The starting design was an antibody Fv modelled against the helices of tubulin-specific chaperone A from flowering plants (Mesangiospermae). Every structure and outcome described here was a computed prediction, untested by experiment. Residues are numbered sequentially along the heavy chain (HC), the light chain (LC) and the target, without an antibody numbering scheme.

Target: MATLRNLKIKTSTCKRIVKELRSYEKEVEKEAAKTANMKENGADPYDLKQQENVLAESRMMVPDCHKRLETALADLKATLVL

Starting design: VH: EVQLVQSGAEVKKPGASVKVSCKASGYTFTDHFMHWVRQAPGQGLEWIGYIFAGKGITTYRRKFQGRVTMTADTSTSTVYMELSSLRSEDTAVYYCARDGLGTYTREFAYWGQGTLVTVSS VL: DVQVTQSPSSLSASVGDRVTITCRSSQSLEDFHGIKKLSWYLHKPGKAPQLLIYEADIRESGVPDRFSGSGSGTDFTLTISSLQPEDFATYYCQQSRKYPLTFGQGTKVEIK

Folding the sequences together gives this model.
């Protein structure tokens, strides 16, 4: 039998991950725009390479968040059916 | 258990190169960033750069650009850091450190034991 | 580059004392998620650094609860509520908001 406290904790976990996913998506958009602007303005090759790596890192975070959300949703579902 | 085991101490002359290895175990090697951090005698910690073996991505602190090269061997789960044109101020303990709480964090929860590199004439 | 500056550079304390170390950043360390990209490390000579606190206030697994972190924006604090013999070490803050990753200059905690 699931307690109300357990359901609230697992729901909050899912809500936090959704907020993180939205924030990572916004970060990717911002870093992509910054990278494009640096290319257009002829930025220093070292600075551009660093920025491209930052953008690549940001893009990796989105799939990671989706996987974490899937896991957290499965856990919440399992708690509800008990 | 995550373990990072580094190669042994090195003594080098100015102008030489050094290559320090860091063998990783206990996790999926290609899913994590491996950073290098050093500490010169009497000084604080200094970040050098990282390698992400899964995509071959490297980032170096600007002061080391042109002198540092990081490579990875996925078959042995080993990262290498090579520092060239050594100077006496490069004398330090060099650490490899893995990111901490997930694939993409920039905190160093796991550290190698350190490798002393001494540069003296 | 984001600079982080620790205060004090050193201090002397006795076992059982409450110790407070501050870390100030040249710009906000909060990311788009509201996560505070500030970590604290303990470092003893001859040993690897040890992660104590990440995300400003979350204790790493296995770290005693006498260690706590707080702060936001540009101002952060590490507190040791009751200093133990094994806590005499140098402490570093580290920002992870932007590359290059940078450490504070360190705070040496010595026995009085």
């Amino acid at each position: 039998m699931a307690t109300l406290r357990n359901l609230k904790i697992k729901t909050s976990t899912c809500k936090r991950i959704v907020k993180e996913l939205r924030s990572y998506e916004k970060e990717v958009e911002k870093e992509a725009a910054k990278t494009a602007n640096m290319k257009e303005n002829g930025a220093d090759p070292y600075d551009l390479k660093q920025q491209e790596n930052v953008l690549a890192e940001s893009r990796m975070m989105v799939p990671d968040c989706h996987k974490r959300l899937e896991t957290a949703l499965a856990d919440l579902k399992a708690t509800l059916v008990l | 258990e995550v373990q990072l085991v580094q190669s042994g101490a090195e003594v080098k002359k100015p102008g030489a190169s050094v290559k320090v290895s860091c063998k990783a175990s206990g996790y999926t090697f290609t899913d994590h960033f491996m950073h290098w951090v050093r500490q010169a005698p009497g000084q604080g910690l200094e970040w050098i750069g990282y390698i992400f073996a899964g995509k071959g991505i490297t980032t170096y602190r600007r002061k080391f650009q042109g002198r540092v090269t990081m490579t990875a061997d996925t078959s042995t789960s080993t990262v290498y850091m090579e520092l060239s044109s050594l100077r006496s101020e490069d004398t330090a303990v060099y650490y490899c450190a893995r990111d901490g709480l997930g694939t993409y964090t920039r905190e160093f929860a796991y550290w190698g034991q350190g490798t002393l590199v001494t540069v003296s004439s | 580059d984001v600079q982080v500056t620790q205060s004090p550079s050193s201090l002397s304390a006795s076992v059982g004392d409450r110790v407070t170390i501050t870390c100030r950043s040249s710009q906000s360390l909060e990311d788009f998620h509201g996560i505070k990209k500030l970590s604290w490390y303990l470092h003893k000579p001859g040993k690897a650094p040890q992660l104590l606190i990440y995300e400003a206030d979350i204790r790493e697994s296995g770290v005693p609860d006498r260690f706590s972190g707080s702060g936001s924006g540009t101002d952060f604090t590490l507190t040791i509520s009751s200093l133990q013999p094994e806590d005499f070490a140098t402490y570093y803050c580290q920002q992870s908001r932007k590359y290059p990753l940078t450490f504070g200059q360190g705070t040496k905690v010595e026995i009085k």

The heavy chain lay along the target from Asp44 to Asp64. HC Arg62 formed salt bridges with target Asp44 and Asp47, CDR-H2 gathered around target Asn53, and HC Phe52 and Tyr104 rested on target Met60. Both chains converged on target Glu57, which met HC Phe33, HC Arg106 and LC Tyr99. CDR-L1 touched a separate helical stretch, at target Ser23, Glu27 and Lys30. Each mutant was made from, and compared with, the best design so far, called the incumbent.

The mutant carrying LC F32R was predicted to underperform the starting design in binding the target. In CDR-L1, Phe32 had lain against target Glu27 and Lys30. Arginine might have paired with the glutamate, but the mutant could not be placed reliably on the target. Repulsion from nearby target lysines was one possible cause.

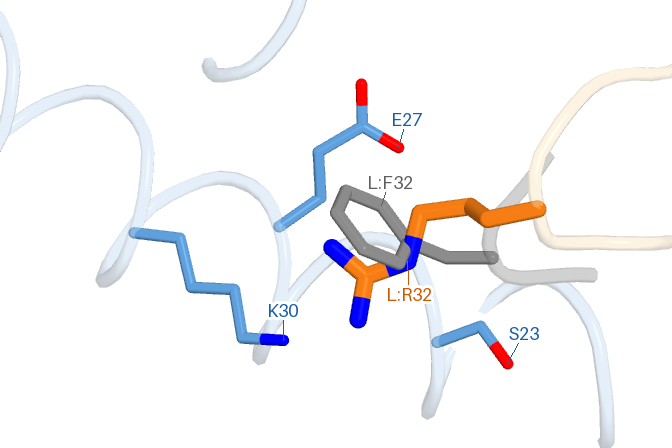
LC F32R near target Ser23, Glu27 and Lys30, with the old side chain in gray, the new one in orange and target residues in blue. Throughout, dashed lines are the polar contacts of just the one model drawn; a bond that most other predictions lack is treated as absent in the text.

With HC F52Y, the modelled binder appeared to bind about as tightly as before. Either ring at this CDR-H2 position rested on target Met60, which HC Ile57 now also reached. The flexible, nonpolar side chain of methionine suits an aromatic face, and the added hydroxyl seemed to offer nothing further. HC Phe52 was retained.

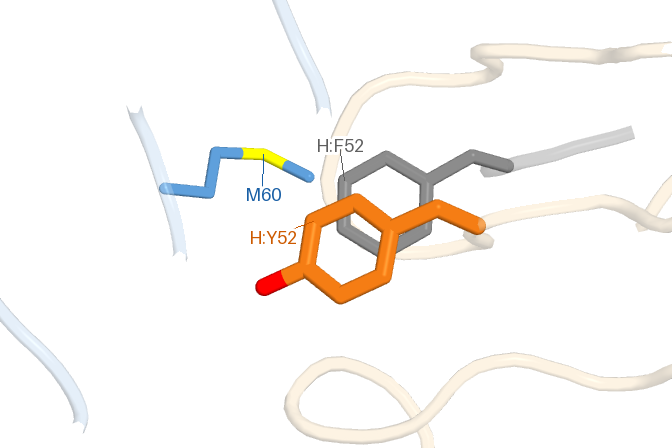
HC F52Y beside target Met60.

Introducing HC Y50F, I57E and Y104D together gave a predicted decline in binding, with no dependable pose. In the incumbent, HC Tyr50 had grazed target Asn53, HC Ile57 had packed against it, and HC Tyr104 had covered target Met60, Met61 and Asp64. An aspartate in place of that last ring would remove nonpolar surface and bring a negative charge toward Asp64. This was a plausible cost, although it could not be separated from the other two mutations.

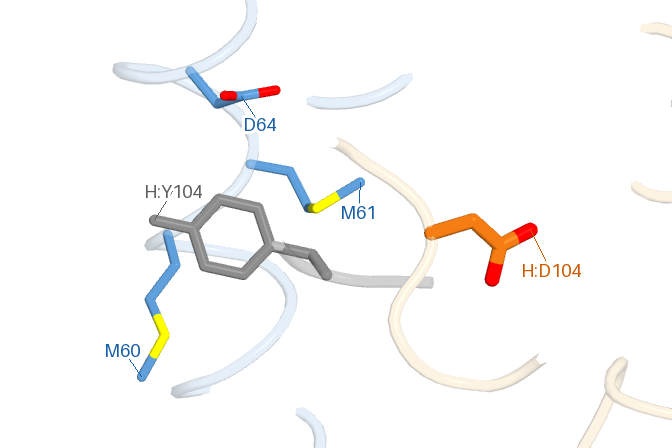
HC Y104D with target Met60, Met61 and Asp64, the mutant superimposed on the earlier pose.

Bearing HC T58S, the binder was computed to bind with essentially unchanged strength. This CDR-H2 residue hydrogen-bonded to target Asn53 through its backbone, and serine did the same. A main-chain bond has no direct need of the threonine methyl group, which probably explained the tolerance. The incumbent stood.

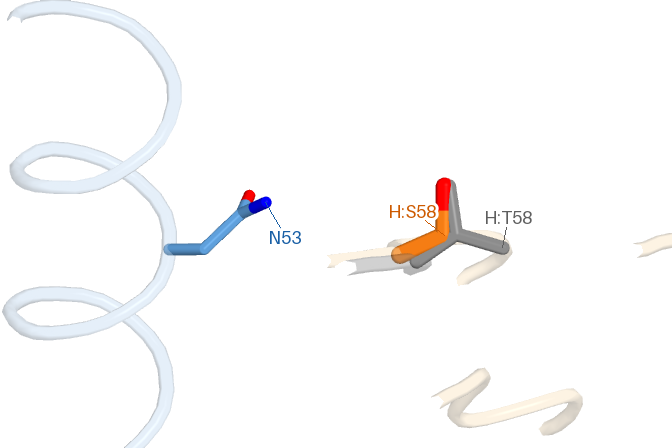
HC T58S beside target Asn53.

The HC R106N mutant fell short of the incumbent in predicted binding. Arg106, in CDR-H3, had formed a salt bridge with target Glu57, and with asparagine there the complex had no well-defined arrangement. Asparagine is both shorter and neutral, so the likely loss was a positive charge able to reach the carboxylate.

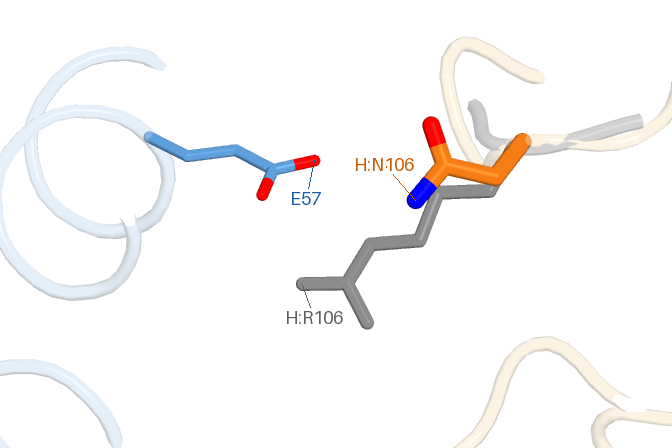
HC R106N with target Glu57, the mutant superimposed on the earlier pose.

With HC R106K, the binder was expected to hold the target about as tightly as the incumbent did. Lysine preserved the salt bridge to target Glu57, and HC Tyr104 gained a contact with target Tyr24. Taken with the asparagine mutant, this suggested that a long, positive side chain mattered more than the particular shape of arginine. The mutation was not carried forward.

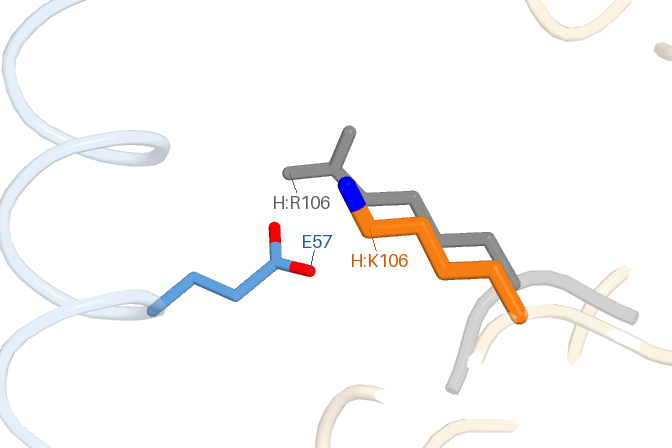
HC R106K beside target Glu57.

Introducing LC H33Q produced no appreciable shift in predicted binding. Histidine and glutamine, polar residues of similar reach, each lay against target Ser23 from CDR-L1. The exchange left that contact much as it was, and the starting design remained the incumbent.

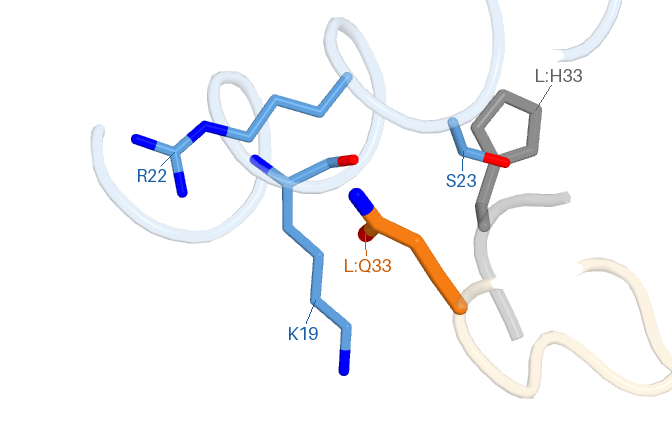
LC H33Q with target Lys19, Arg22 and Ser23, the old binder superimposed on the new pose.

Bearing HC K55N with LC F32S and H33F, the binder was predicted to bind far more strongly, and it became the incumbent. LC Ser32 lay against target Lys26 and made both backbone and side-chain hydrogen bonds to target Glu27, where phenylalanine had offered only packing. LC Phe33 reached beyond target Ser23 to Lys19 and Arg22, whose long aliphatic stems can support a ring. HC Asn55 gave up the lysine's marginal contact with target Met60. Elsewhere, HC Thr103 gained hydrogen bonds to target Tyr24 and Arg68, while LC Asp31 came close to the like charge of target Glu27. This mutant alone could not apportion the gain among its three mutations.

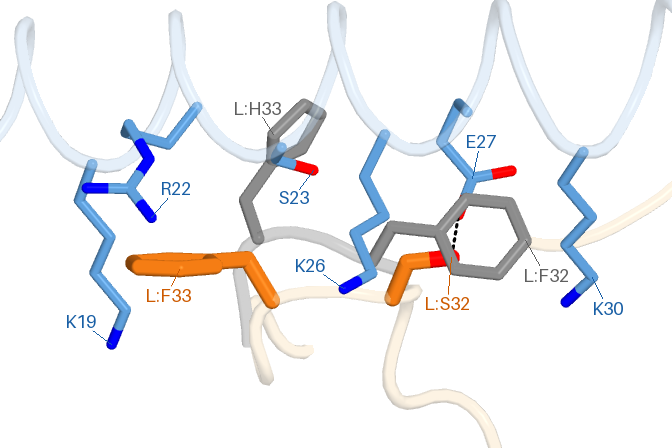
LC H33F and F32S with target Lys19, Arg22, Ser23, Lys26, Glu27 and Lys30, the old binder superimposed on the new pose.

The mutant carrying the reversion LC S32F greatly underperformed the incumbent in computed binding. Phenylalanine still touched target Lys26, but the hydrogen bonds to target Glu27 disappeared. The heavy chain also lost the bond from HC Thr59 to target Asn53 and the contact of HC Thr105 with target Glu57. This single mutation showed the importance of LC Ser32 in this background, probably because a small hydroxyl-bearing residue let the loop approach the helix closely enough to bond.

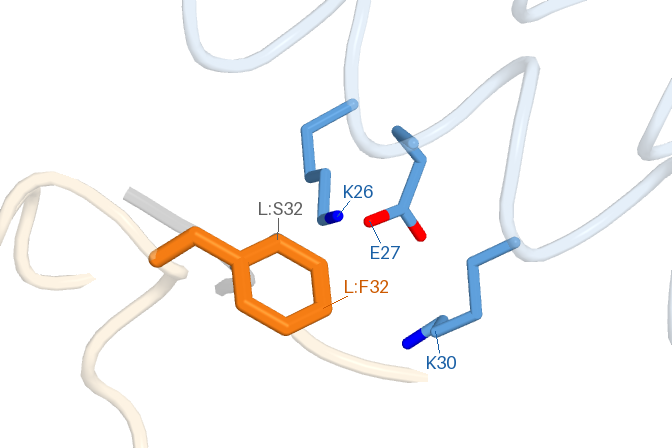
LC S32F near target Lys26, Glu27 and Lys30.

With LC S32F, F33K and Y99A, the modelled binder appeared to bind far less tightly, and its placement became uncertain. The first mutation had already been costly alone. The second put a positive charge where a ring had met target Lys19 and Arg22. The third removed the CDR-L3 tyrosine that had touched target Val54 and hydrogen-bonded to Glu57. Either could have added to the damage, but neither was isolated.

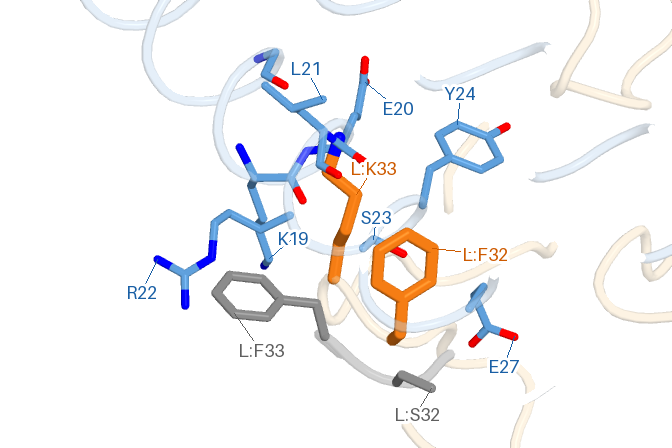
LC S32F and F33K near target Lys19, Arg22, Ser23 and Glu27, the mutant superimposed on the earlier pose.

Introducing LC I35M left predicted binding about where it was. Isoleucine at this CDR-L1 position had contacted target Lys19, Glu20 and Ser23, and methionine kept the first two. A close approach between the like charges of LC Glu55 and target Glu20 also vanished. These small changes may have offset each other or simply mattered little, and LC Ile35 stayed.

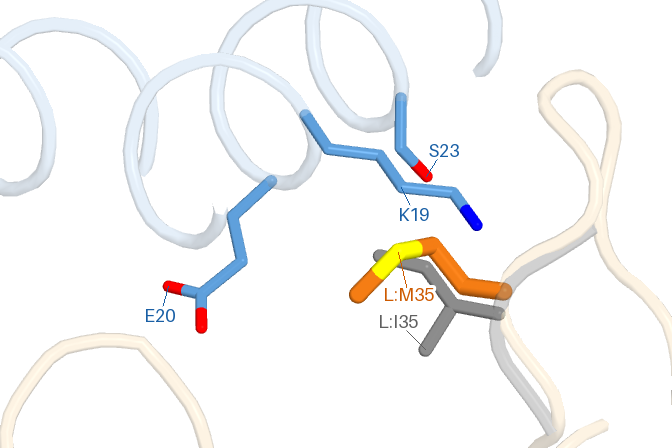
LC I35M near target Lys19, Glu20 and Ser23.

Bearing HC G102Y with LC E55K and Y99N, the binder was computed to bind much less strongly, and no trustworthy pose emerged. Reversing the charge of LC Glu55 might have relieved repulsion from target Glu20, but any such benefit was hidden. HC Gly102 had only skimmed target Asp64 and Arg68, and a tyrosine there may have crowded the interface or distorted CDR-H3. The contacts of the LC Tyr99 ring with target Val54 and Glu57 were again sacrificed alongside other changes, leaving their worth unresolved.

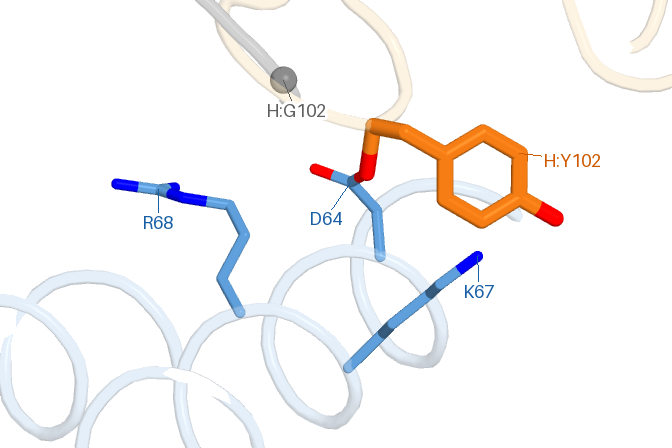
HC G102Y near target Asp64, Lys67 and Arg68.

The HC I57M mutant outperformed the incumbent in predicted binding and replaced it. Isoleucine in CDR-H2 had rested on target Asn53, and methionine kept that contact while extending to Ala56. An alanine leaves a shallow nonpolar patch on a helix, which the longer, unbranched side chain seemed better able to cover.

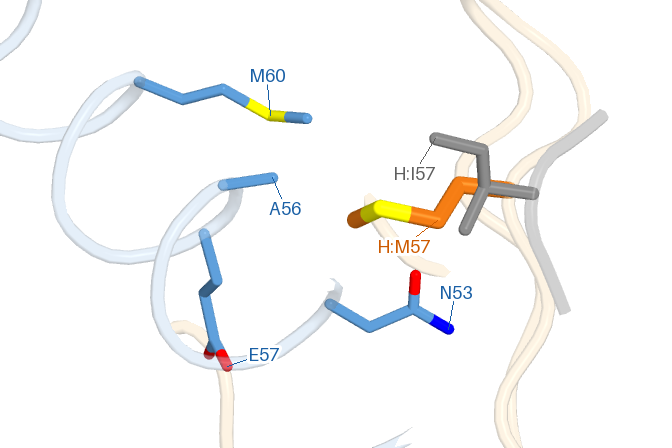
HC I57M near target Asn53, Ala56, Glu57 and Met60.

With HC T103F, HC R106H and LC S32K, the binder was predicted to bind far less tightly, in a shifted pose. HC Thr103 had hydrogen-bonded to target Glu20, Tyr24 and Arg68, whereas phenylalanine lay instead on target Met60, Met61 and Asp64. HC His106, shorter than arginine and mostly neutral, lost the salt bridge to target Glu57. LC Lys32 traded the serine's hydrogen bonds to target Glu27 and Lys30 for a salt bridge with Glu27 and bonds to Ser23. The new contacts apparently failed to compensate for the polar network they displaced.

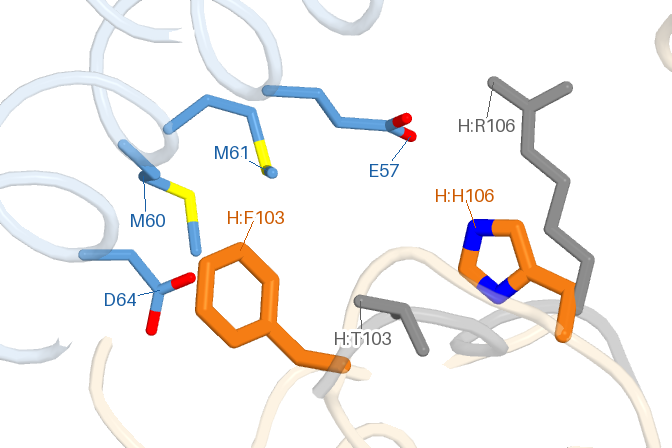
HC T103F and R106H with target Glu57, Met60, Met61 and Asp64, the old binder superimposed on the new pose.

Introducing HC F33Y, T103H and T105I brought a large decline in computed binding. HC Tyr33 kept the contacts of phenylalanine with target Glu57 and Met60. In CDR-H3, His103 still bonded to target Glu20 and Arg68 but lost the backbone bond to Tyr24, while HC Ile105 gained packing at the price of a hydrogen bond to target Glu57. Farther away, HC Arg62 lost its salt bridge to target Asp44, and LC Ser32 its backbone bond to target Glu27. Bulkier replacements for the two threonines may have unsettled the whole fit, although no single mutation could be blamed.

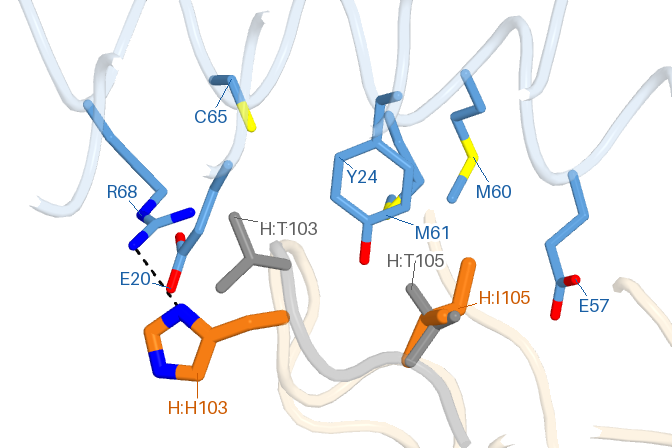
HC T103H and T105I among target Glu20, Tyr24, Glu57, Met60, Met61 and Arg68.

Bearing the reversion HC N55K, the binder was expected to bind with much the same strength. Lysine lay against target Met60, which asparagine had only brushed, yet the added contact brought no clear benefit. This CDR-H2 position had therefore probably contributed little to the earlier gain from three mutations. HC Asn55 was retained.

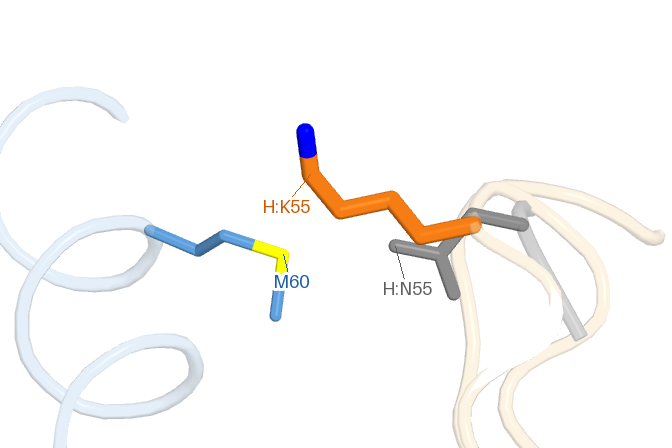
HC N55K beside target Met60.

The mutant carrying LC D31A surpassed the incumbent in predicted binding and took its place. The CDR-L1 aspartate had hydrogen-bonded to target Ser23 but sat near the negative charge of target Glu27. Alanine scarcely touched either. Meanwhile, LC Ser32 gained a backbone bond to target Ser23, and LC Arg97 no longer lay close to the positive charge of target Lys30. Relief of repulsion was the likely benefit, illustrating how a residue can form a hydrogen bond and still be a net liability.

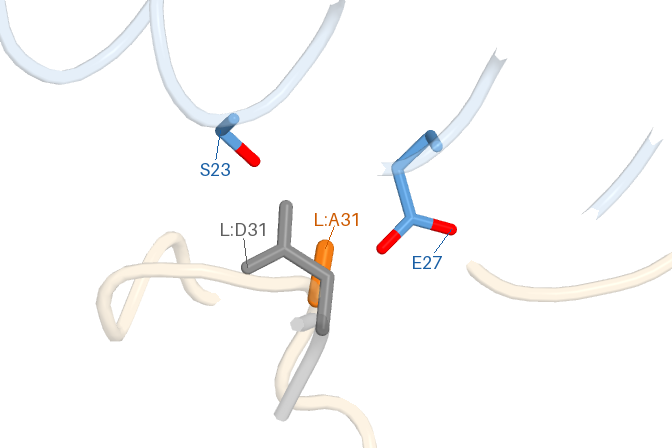
LC D31A near target Ser23 and Glu27.

This mutant was the best design overall and was predicted to bind far better than the start, with a confidently modelled interface. It carried HC K55N and I57M together with LC D31A, F32S and H33F.

Final design: VH: EVQLVQSGAEVKKPGASVKVSCKASGYTFTDHFMHWVRQAPGQGLEWIGYIFAGNGMTTYRRKFQGRVTMTADTSTSTVYMELSSLRSEDTAVYYCARDGLGTYTREFAYWGQGTLVTVSS VL: DVQVTQSPSSLSASVGDRVTITCRSSQSLEASFGIKKLSWYLHKPGKAPQLLIYEADIRESGVPDRFSGSGSGTDFTLTISSLQPEDFATYYCQQSRKYPLTFGQGTKVEIK

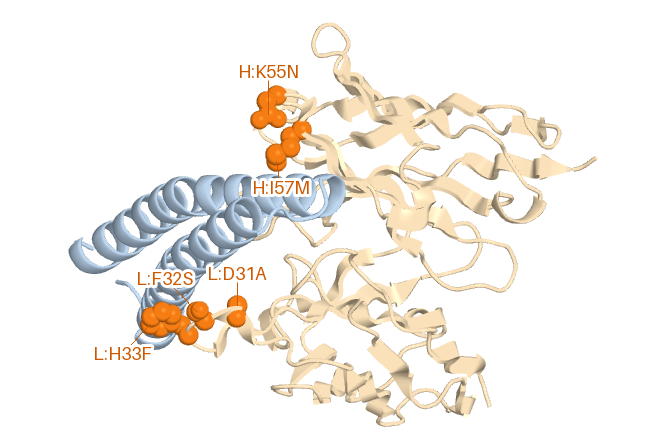
The whole final complex, with the target in pale blue, the binder in pale orange and the side chains that differ from the start as orange spheres.

Along the target helix from Lys19 to Lys30, the predictions favored a small hydrogen-bonding serine at LC 32 and a neutral alanine at LC 31. LC Phe33 and Ile35 supplied neighboring packing, although the phenylalanine's benefit was never isolated. At target Glu57, they favored a long, positive side chain at HC 106, either arginine or lysine, accompanied by hydrogen bonds from HC Thr105 and LC Tyr99. Methionine at HC 57 suited target Asn53 and Ala56, and either aromatic ring tried at HC 52 suited target Met60. The best design also kept HC Thr103 bonded to target Tyr24 and Arg68, and HC Arg62 paired with target Asp44 and Asp47.

The predictions disfavored a bulky or positive residue at LC 32, an acid at LC 31 and a short, neutral residue at HC 106. On the weaker evidence of combined mutations, they also argued against enlarging HC Gly102, Thr103 or Thr105, placing acids at HC 57 or 104, and removing the ring of LC Tyr99.